The surface this nanobody covered on its target, a DUF7352 domain-containing protein from Vividuovirus, was built mostly from beta strands. It offered a pair of neighboring arginines, several aromatic side chains, and a hydrophobic patch formed by a short helix and a loop.

The target sequence: MHRTARMNEPTLTIHRRTVGVTDWQSFTVPGYVKRLLSVALSRDPLLAEIGIDMWYEVYPEHEGASEVAVQVIGTGGRFPTARLGDPIGTVVTPAGMVWHVYAYSKFEAPQ

The starting nanobody: QVQLQESGGGLVQAGGSLRLSCAASGNTSDTYLVGWYRQAPGKEREFVAAITRDGRTAYADSVKGRFTISRDNAKNTVYLQMNSLKPEDTAVYYCASSIEPYWGQGTQVTVSS

Folding the sequences together gives this model.
């Protein structure tokens, strides 16, 4: 039987962040990032060569914050495996560049 | 959180040049993608140029060949060199980190005929 959410029950939502085409980067998300979902080129065609949208599931009102670490790797490129996350997706830019996105998240509880 | 401060705006004659700066402080980890946007009175904010931390760039068609975006990572600063300025470049110029969530206060650029 399906149960409707109560006022104090945590709810899951999907947020988006635009990241750059660069070999390593990170950003902070308020709340608990549950799962990294997918990537796509920025919907703005002027940014599609250097910007990648990333979607993730989050409990935004969960106390604490999550750090999301992202590596963007070209086909045939060498890259370190330390702090490498899971493969999230591959995008192909209008100019034909192929980028593979690896990422992971780490939650940091408040003190 | 990152704090962004634009500078270098001013009044310039058509055909002239200006260099804008976007200095980042605080949590500079959010400067992996930095963009310049502009807004003229009565118009929507529009994209001008963007740069990644490792130097990849993108430009709006209206500024290609005239504007150059660059960065100095040691100084946590992104620059917009604006050459061959036209009256239609008149706007408040904003820098933004990660395109959407973090904006500076803006710097006015006025190009007289």

All structures and binding changes here were computed predictions, with nothing measured at the bench. Residues are numbered sequentially along each chain, not by an antibody scheme. Each round made substitutions in the best nanobody so far, called the reference.

Round 1, L33->M + Y59->W, was disfavored by the calculation. In CDR1, the binder's L33 had rested against target G20 and I50, while Y59 in CDR2 only grazed target L46. The variant could not be placed reliably, so its contacts were unknown and neither substitution could be blamed alone.

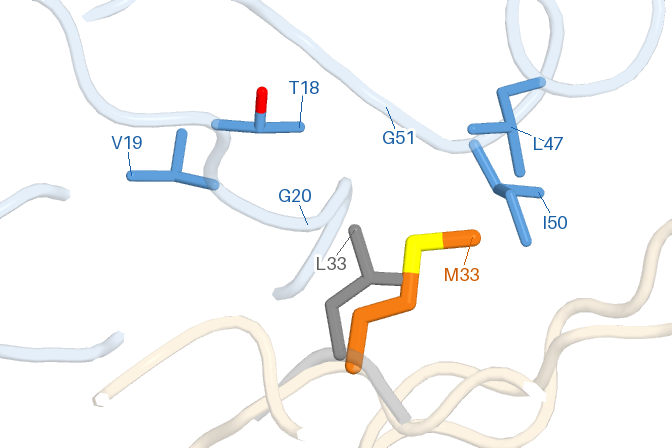
L33->M laid onto the reference pose near target T18, G20 and I50, with the old side chain gray, the new one orange and target residues blue. Dashes in these pictures mark polar contacts in a single prediction; the text counts only contacts that most of the models share.

The calculation also disfavored D30->R in round 2. This CDR1 aspartate had made light contact with target R17, S26 and F27. An arginine there may have been repelled by R17, though no dependable pose emerged to support that idea.

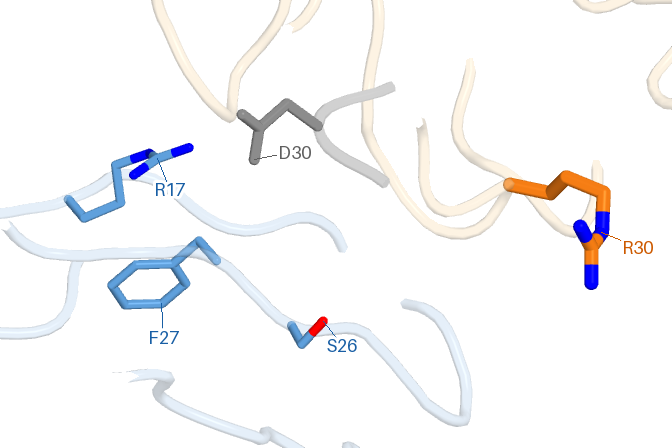
D30->R overlaid on the reference pose beside target R17, S26 and F27.

Round 3 tried L33->I alone, and it was strongly disfavored. The leucine's packing against target G20 and I50 gave way to an uncertain pose. Isoleucine is equally large and similarly hydrophobic but branches closer to the backbone, which suggests that shape mattered here.

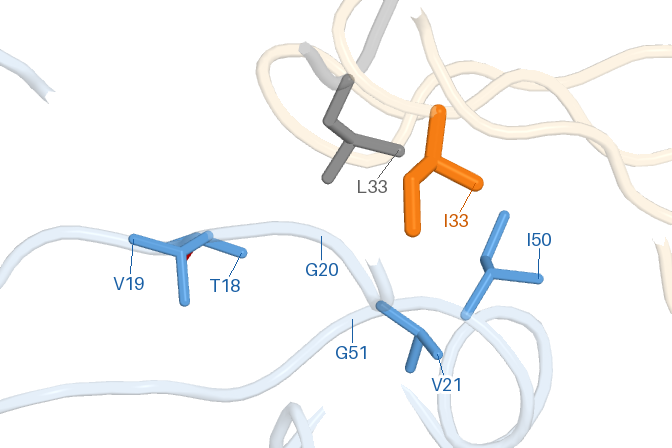
L33->I among target T18, V19, G20 and I50.

Y59->A, in round 4, was neutral. Removing the ring cost only its faint touch on target L46, which apparently contributed little. The starting design remained the reference.

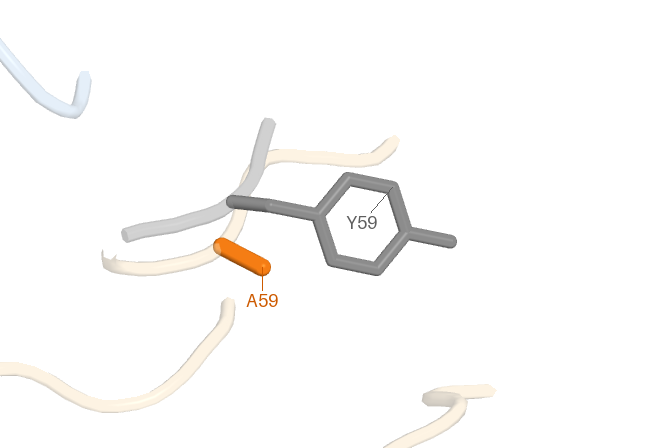
Y59->A, with no target residue near enough to draw.

In round 5, the calculation strongly disfavored I51->F + S98->T. The binder's I51, in CDR2, had brushed target I50, and S98, in CDR3, had leaned on target R17. Both substitutions added bulk, but without a trustworthy pose the cause stayed unresolved.

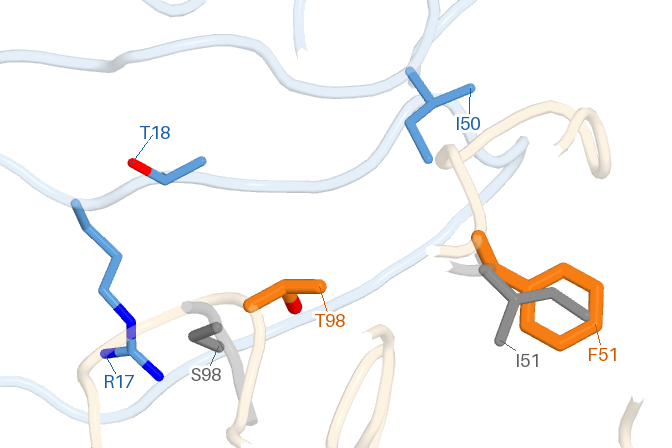
I51->F + S98->T laid onto the reference pose, with target R17, T18 and I50.

Round 6 combined L33->V + R56->E and was disfavored, again with no reliable placement. Valine shortened the side chain facing target G20 and I50. Glutamate reversed the charge of a long CDR2 residue that had lain against target V21, I50 and W99. Either could have cost packing.

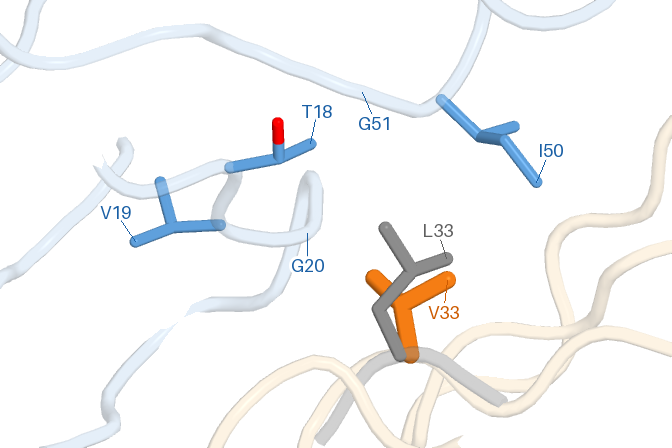
L33->V superimposed on the reference pose near target V19, G20 and I50.

P101->E, in round 7, was favored by the calculation. The CDR3 proline had hardly reached target R17, whereas glutamate packed against it and formed a salt bridge. The binder's D30 also settled against target F27. Pairing an acid with the target's positive charge was the likely benefit, and this variant became the reference.

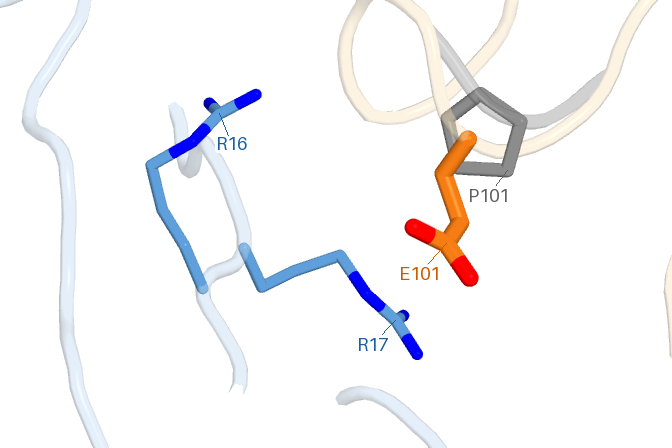
P101->E beside target R16 and R17.

Round 8 brought T52->H, which was heavily disfavored. The CDR2 threonine had fitted against target G20 and I50, and the variant had no clear pose. Because glycine lets a partner come close to the backbone, there may have been too little room for a histidine ring.

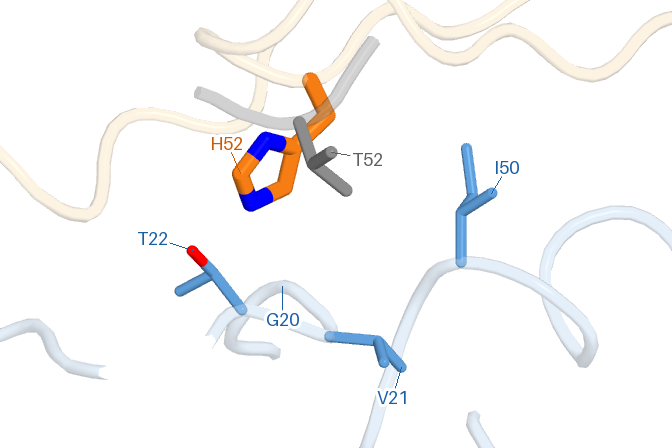
T52->H with target G20, V21, T22 and I50.

The calculation favored R53->W in round 9. This CDR2 arginine had made no consistent contact, and the tryptophan only skimmed target T22. Meanwhile, binder D30 lost its packing against target F27, as did binder L33 against target I50. The contacts did not readily explain the gain, but W53 joined E101 in the reference.

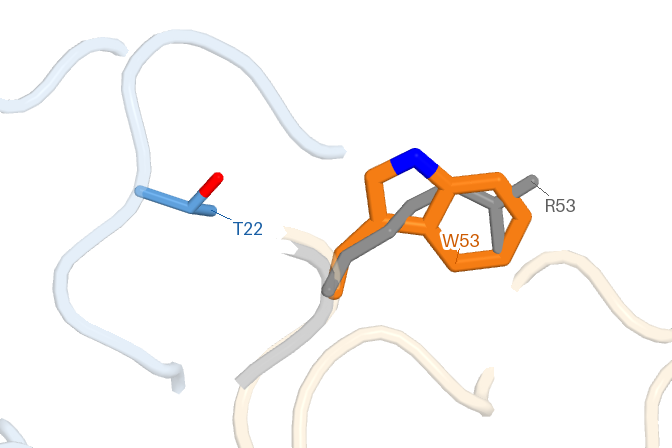
R53->W next to target T22.

Round 10, S29->N + D30->Y, was disfavored. In CDR1, asparagine kept the serine's light touch on target S26 but not on T28. Tyrosine preserved the aspartate's hydrogen bond to the target T28 backbone but gave up its salt bridge with target R17. Hydrogen bonds from binder N27 to target T28 and from binder R56 to the target V21 backbone also vanished. These polar losses may have added up.

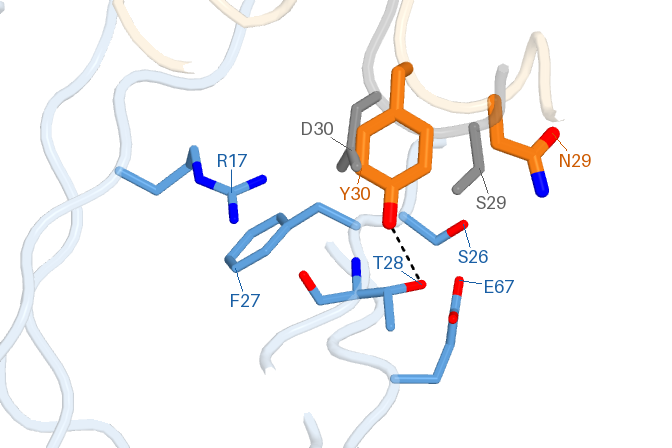
S29->N + D30->Y near target R17, S26, F27 and T28.

Round 11, D54->N + S98->L, was favored. In CDR2, D54 had sat against target T22, close to the like charge of target D23. Asparagine kept the packing, removed that charge and added a backbone hydrogen bond with T22. The new L98 gave up serine's contact with target R17 and only brushed target T18 and L47.

Next door, binder I99 gained a backbone hydrogen bond with target R17 and shifted its packing from target T18 to V19, while binder W53 closed onto target T22. These gains apparently outweighed losing binder N27's hydrogen bond to target T28 and binder D30's salt bridge with target R17. Neither substitution could take sole credit, and both were carried forward.

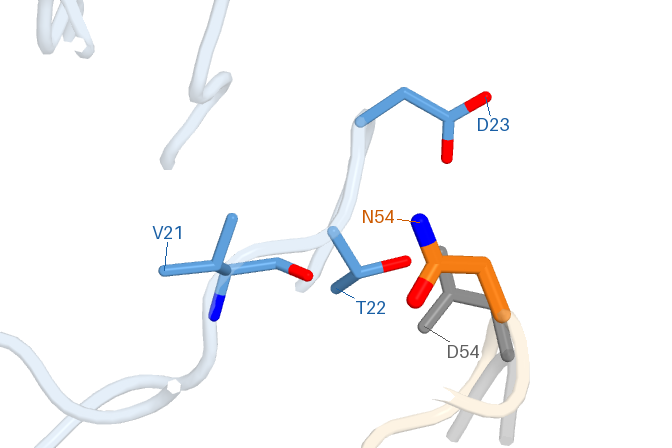
D54->N alongside target V21, T22 and D23.

The calculation was indifferent to Y59->N in round 12, so the reference stood. Like alanine earlier, asparagine gave up the marginal contact with target L46 and made no lasting one in its place.

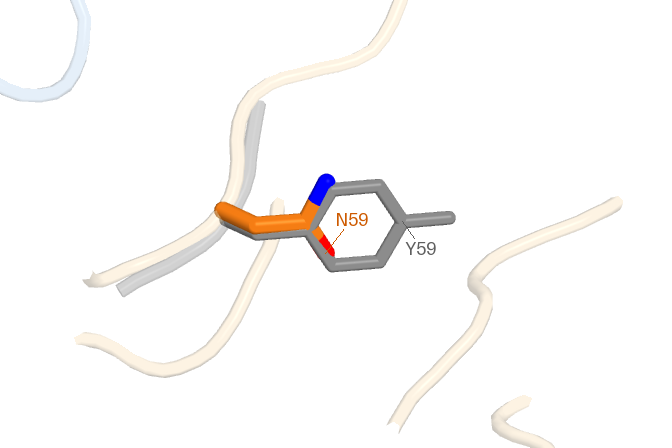
Y59->N, with no target residue within drawing distance.

In round 13, I51->A + E100->A was disfavored. Position 51 grazed target I50 with either side chain. In CDR3, however, E100 had formed a salt bridge with target R17, lain against F27 and hydrogen-bonded to the T28 backbone, and alanine kept only a slight touch on R17. Binder N54 also lost its hydrogen bond with target T22, although binder L98 gained packing against target L47. The missing glutamate seemed the likelier cause, but it was not tested alone.

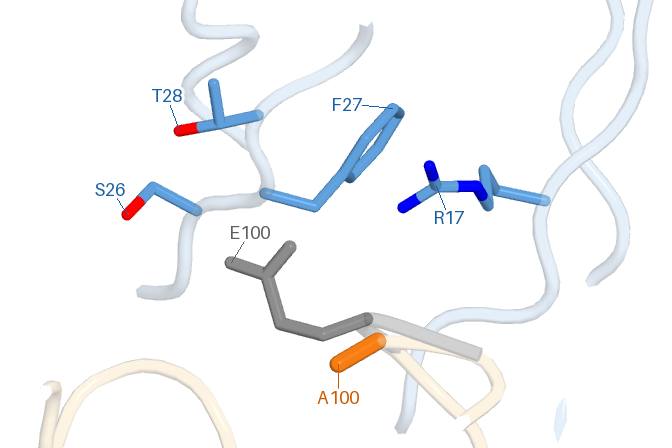
E100->A facing target R17, S26, F27 and T28.

Y32->V was strongly disfavored in round 14. The CDR1 tyrosine had stretched across target W24, Q25 and S26, whereas valine met T22 and Q25. Binder L33, T52 and W53 also lost their packing against target T18, G20 and T22, respectively. The broad ring probably both covered the strand and helped seat nearby binder residues.

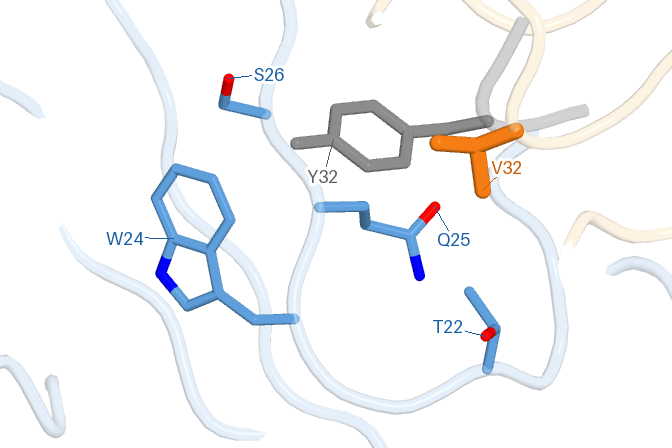
Y32->V with target T22, W24, Q25 and S26.

Round 15 introduced A50->V, which the calculation disfavored by a wide margin. The CDR2 alanine had lightly touched target L47 and I50. Valine instead lay against target M97, with the nanobody in a different pose, suggesting that the original arrangement could not accommodate the extra bulk.

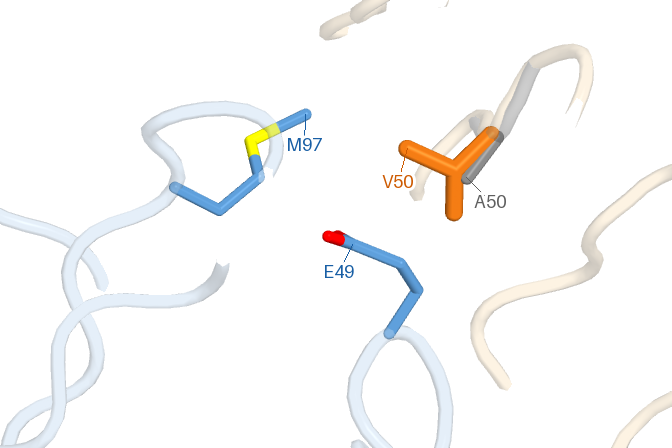
A50->V near target E49 and M97, with the old binder laid onto the new pose.

Y59->I, in round 16, came out neutral and was not kept. Isoleucine made no persistent contact where tyrosine had skimmed target L46. Binder L98 gained packing against target L47, with no evident net benefit.

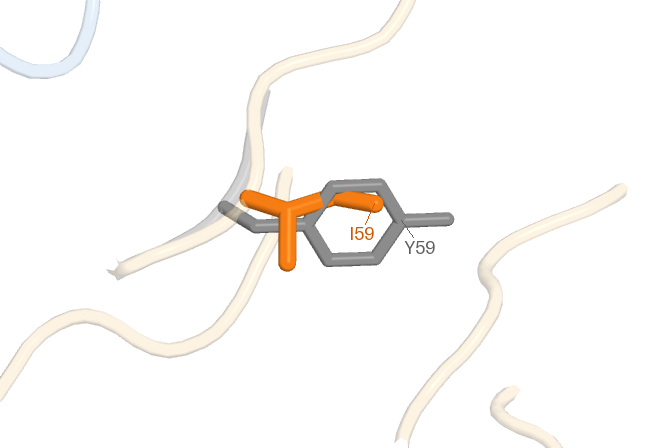
Y59->I, with no target residue close enough to show.

The best design overall carried R53->W + D54->N + S98->L + P101->E. The calculation strongly favored it over the start and predicted its interface with confidence.

Its sequence: QVQLQESGGGLVQAGGSLRLSCAASGNTSDTYLVGWYRQAPGKEREFVAAITWNGRTAYADSVKGRFTISRDNAKNTVYLQMNSLKPEDTAVYYCASLIEEYWGQGTQVTVSS

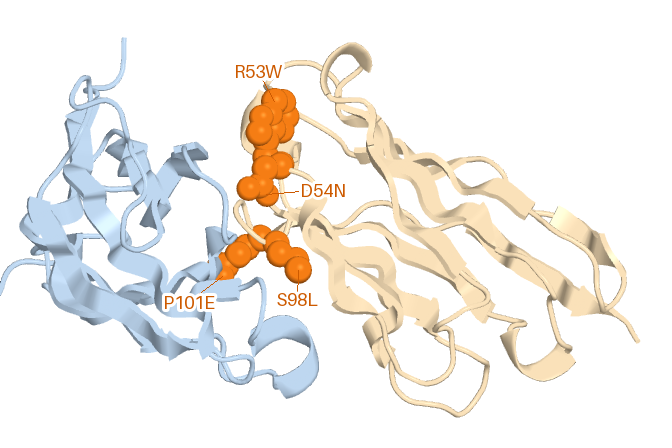
The whole final complex, with the target pale blue, the binder pale orange and side chains that differ from the start as orange spheres.

Against this target, the predictions favored an acidic CDR3 facing the arginine pair. In the best design, binder E100 formed a salt bridge with target R17, and E101 reached both R16 and R17. Beside them, hydrophobic I99 covered target V19, Q25 and F27. Near target T22 and the acidic D23, the preferred binder residues were uncharged: tryptophan at 53 and asparagine at 54, the latter tested only together with leucine at 98.

Elsewhere, the predictions favored keeping the existing fit: an aromatic ring at binder position 32 across target W24 to S26, leucine at 33 over target T18 to G20, and small side chains at 50 and 52. Binder F47, in the framework, covered target L46 and L47, while R56 and A58 met target I50, though none of these was varied alone. Position 59 tolerated several replacements without gain. The changes to avoid, by these predictions, were extra bulk at 50 or 52, a small side chain at 32, a reshaped one at 33, a positive charge at 30 and, probably, loss of the acid at 100.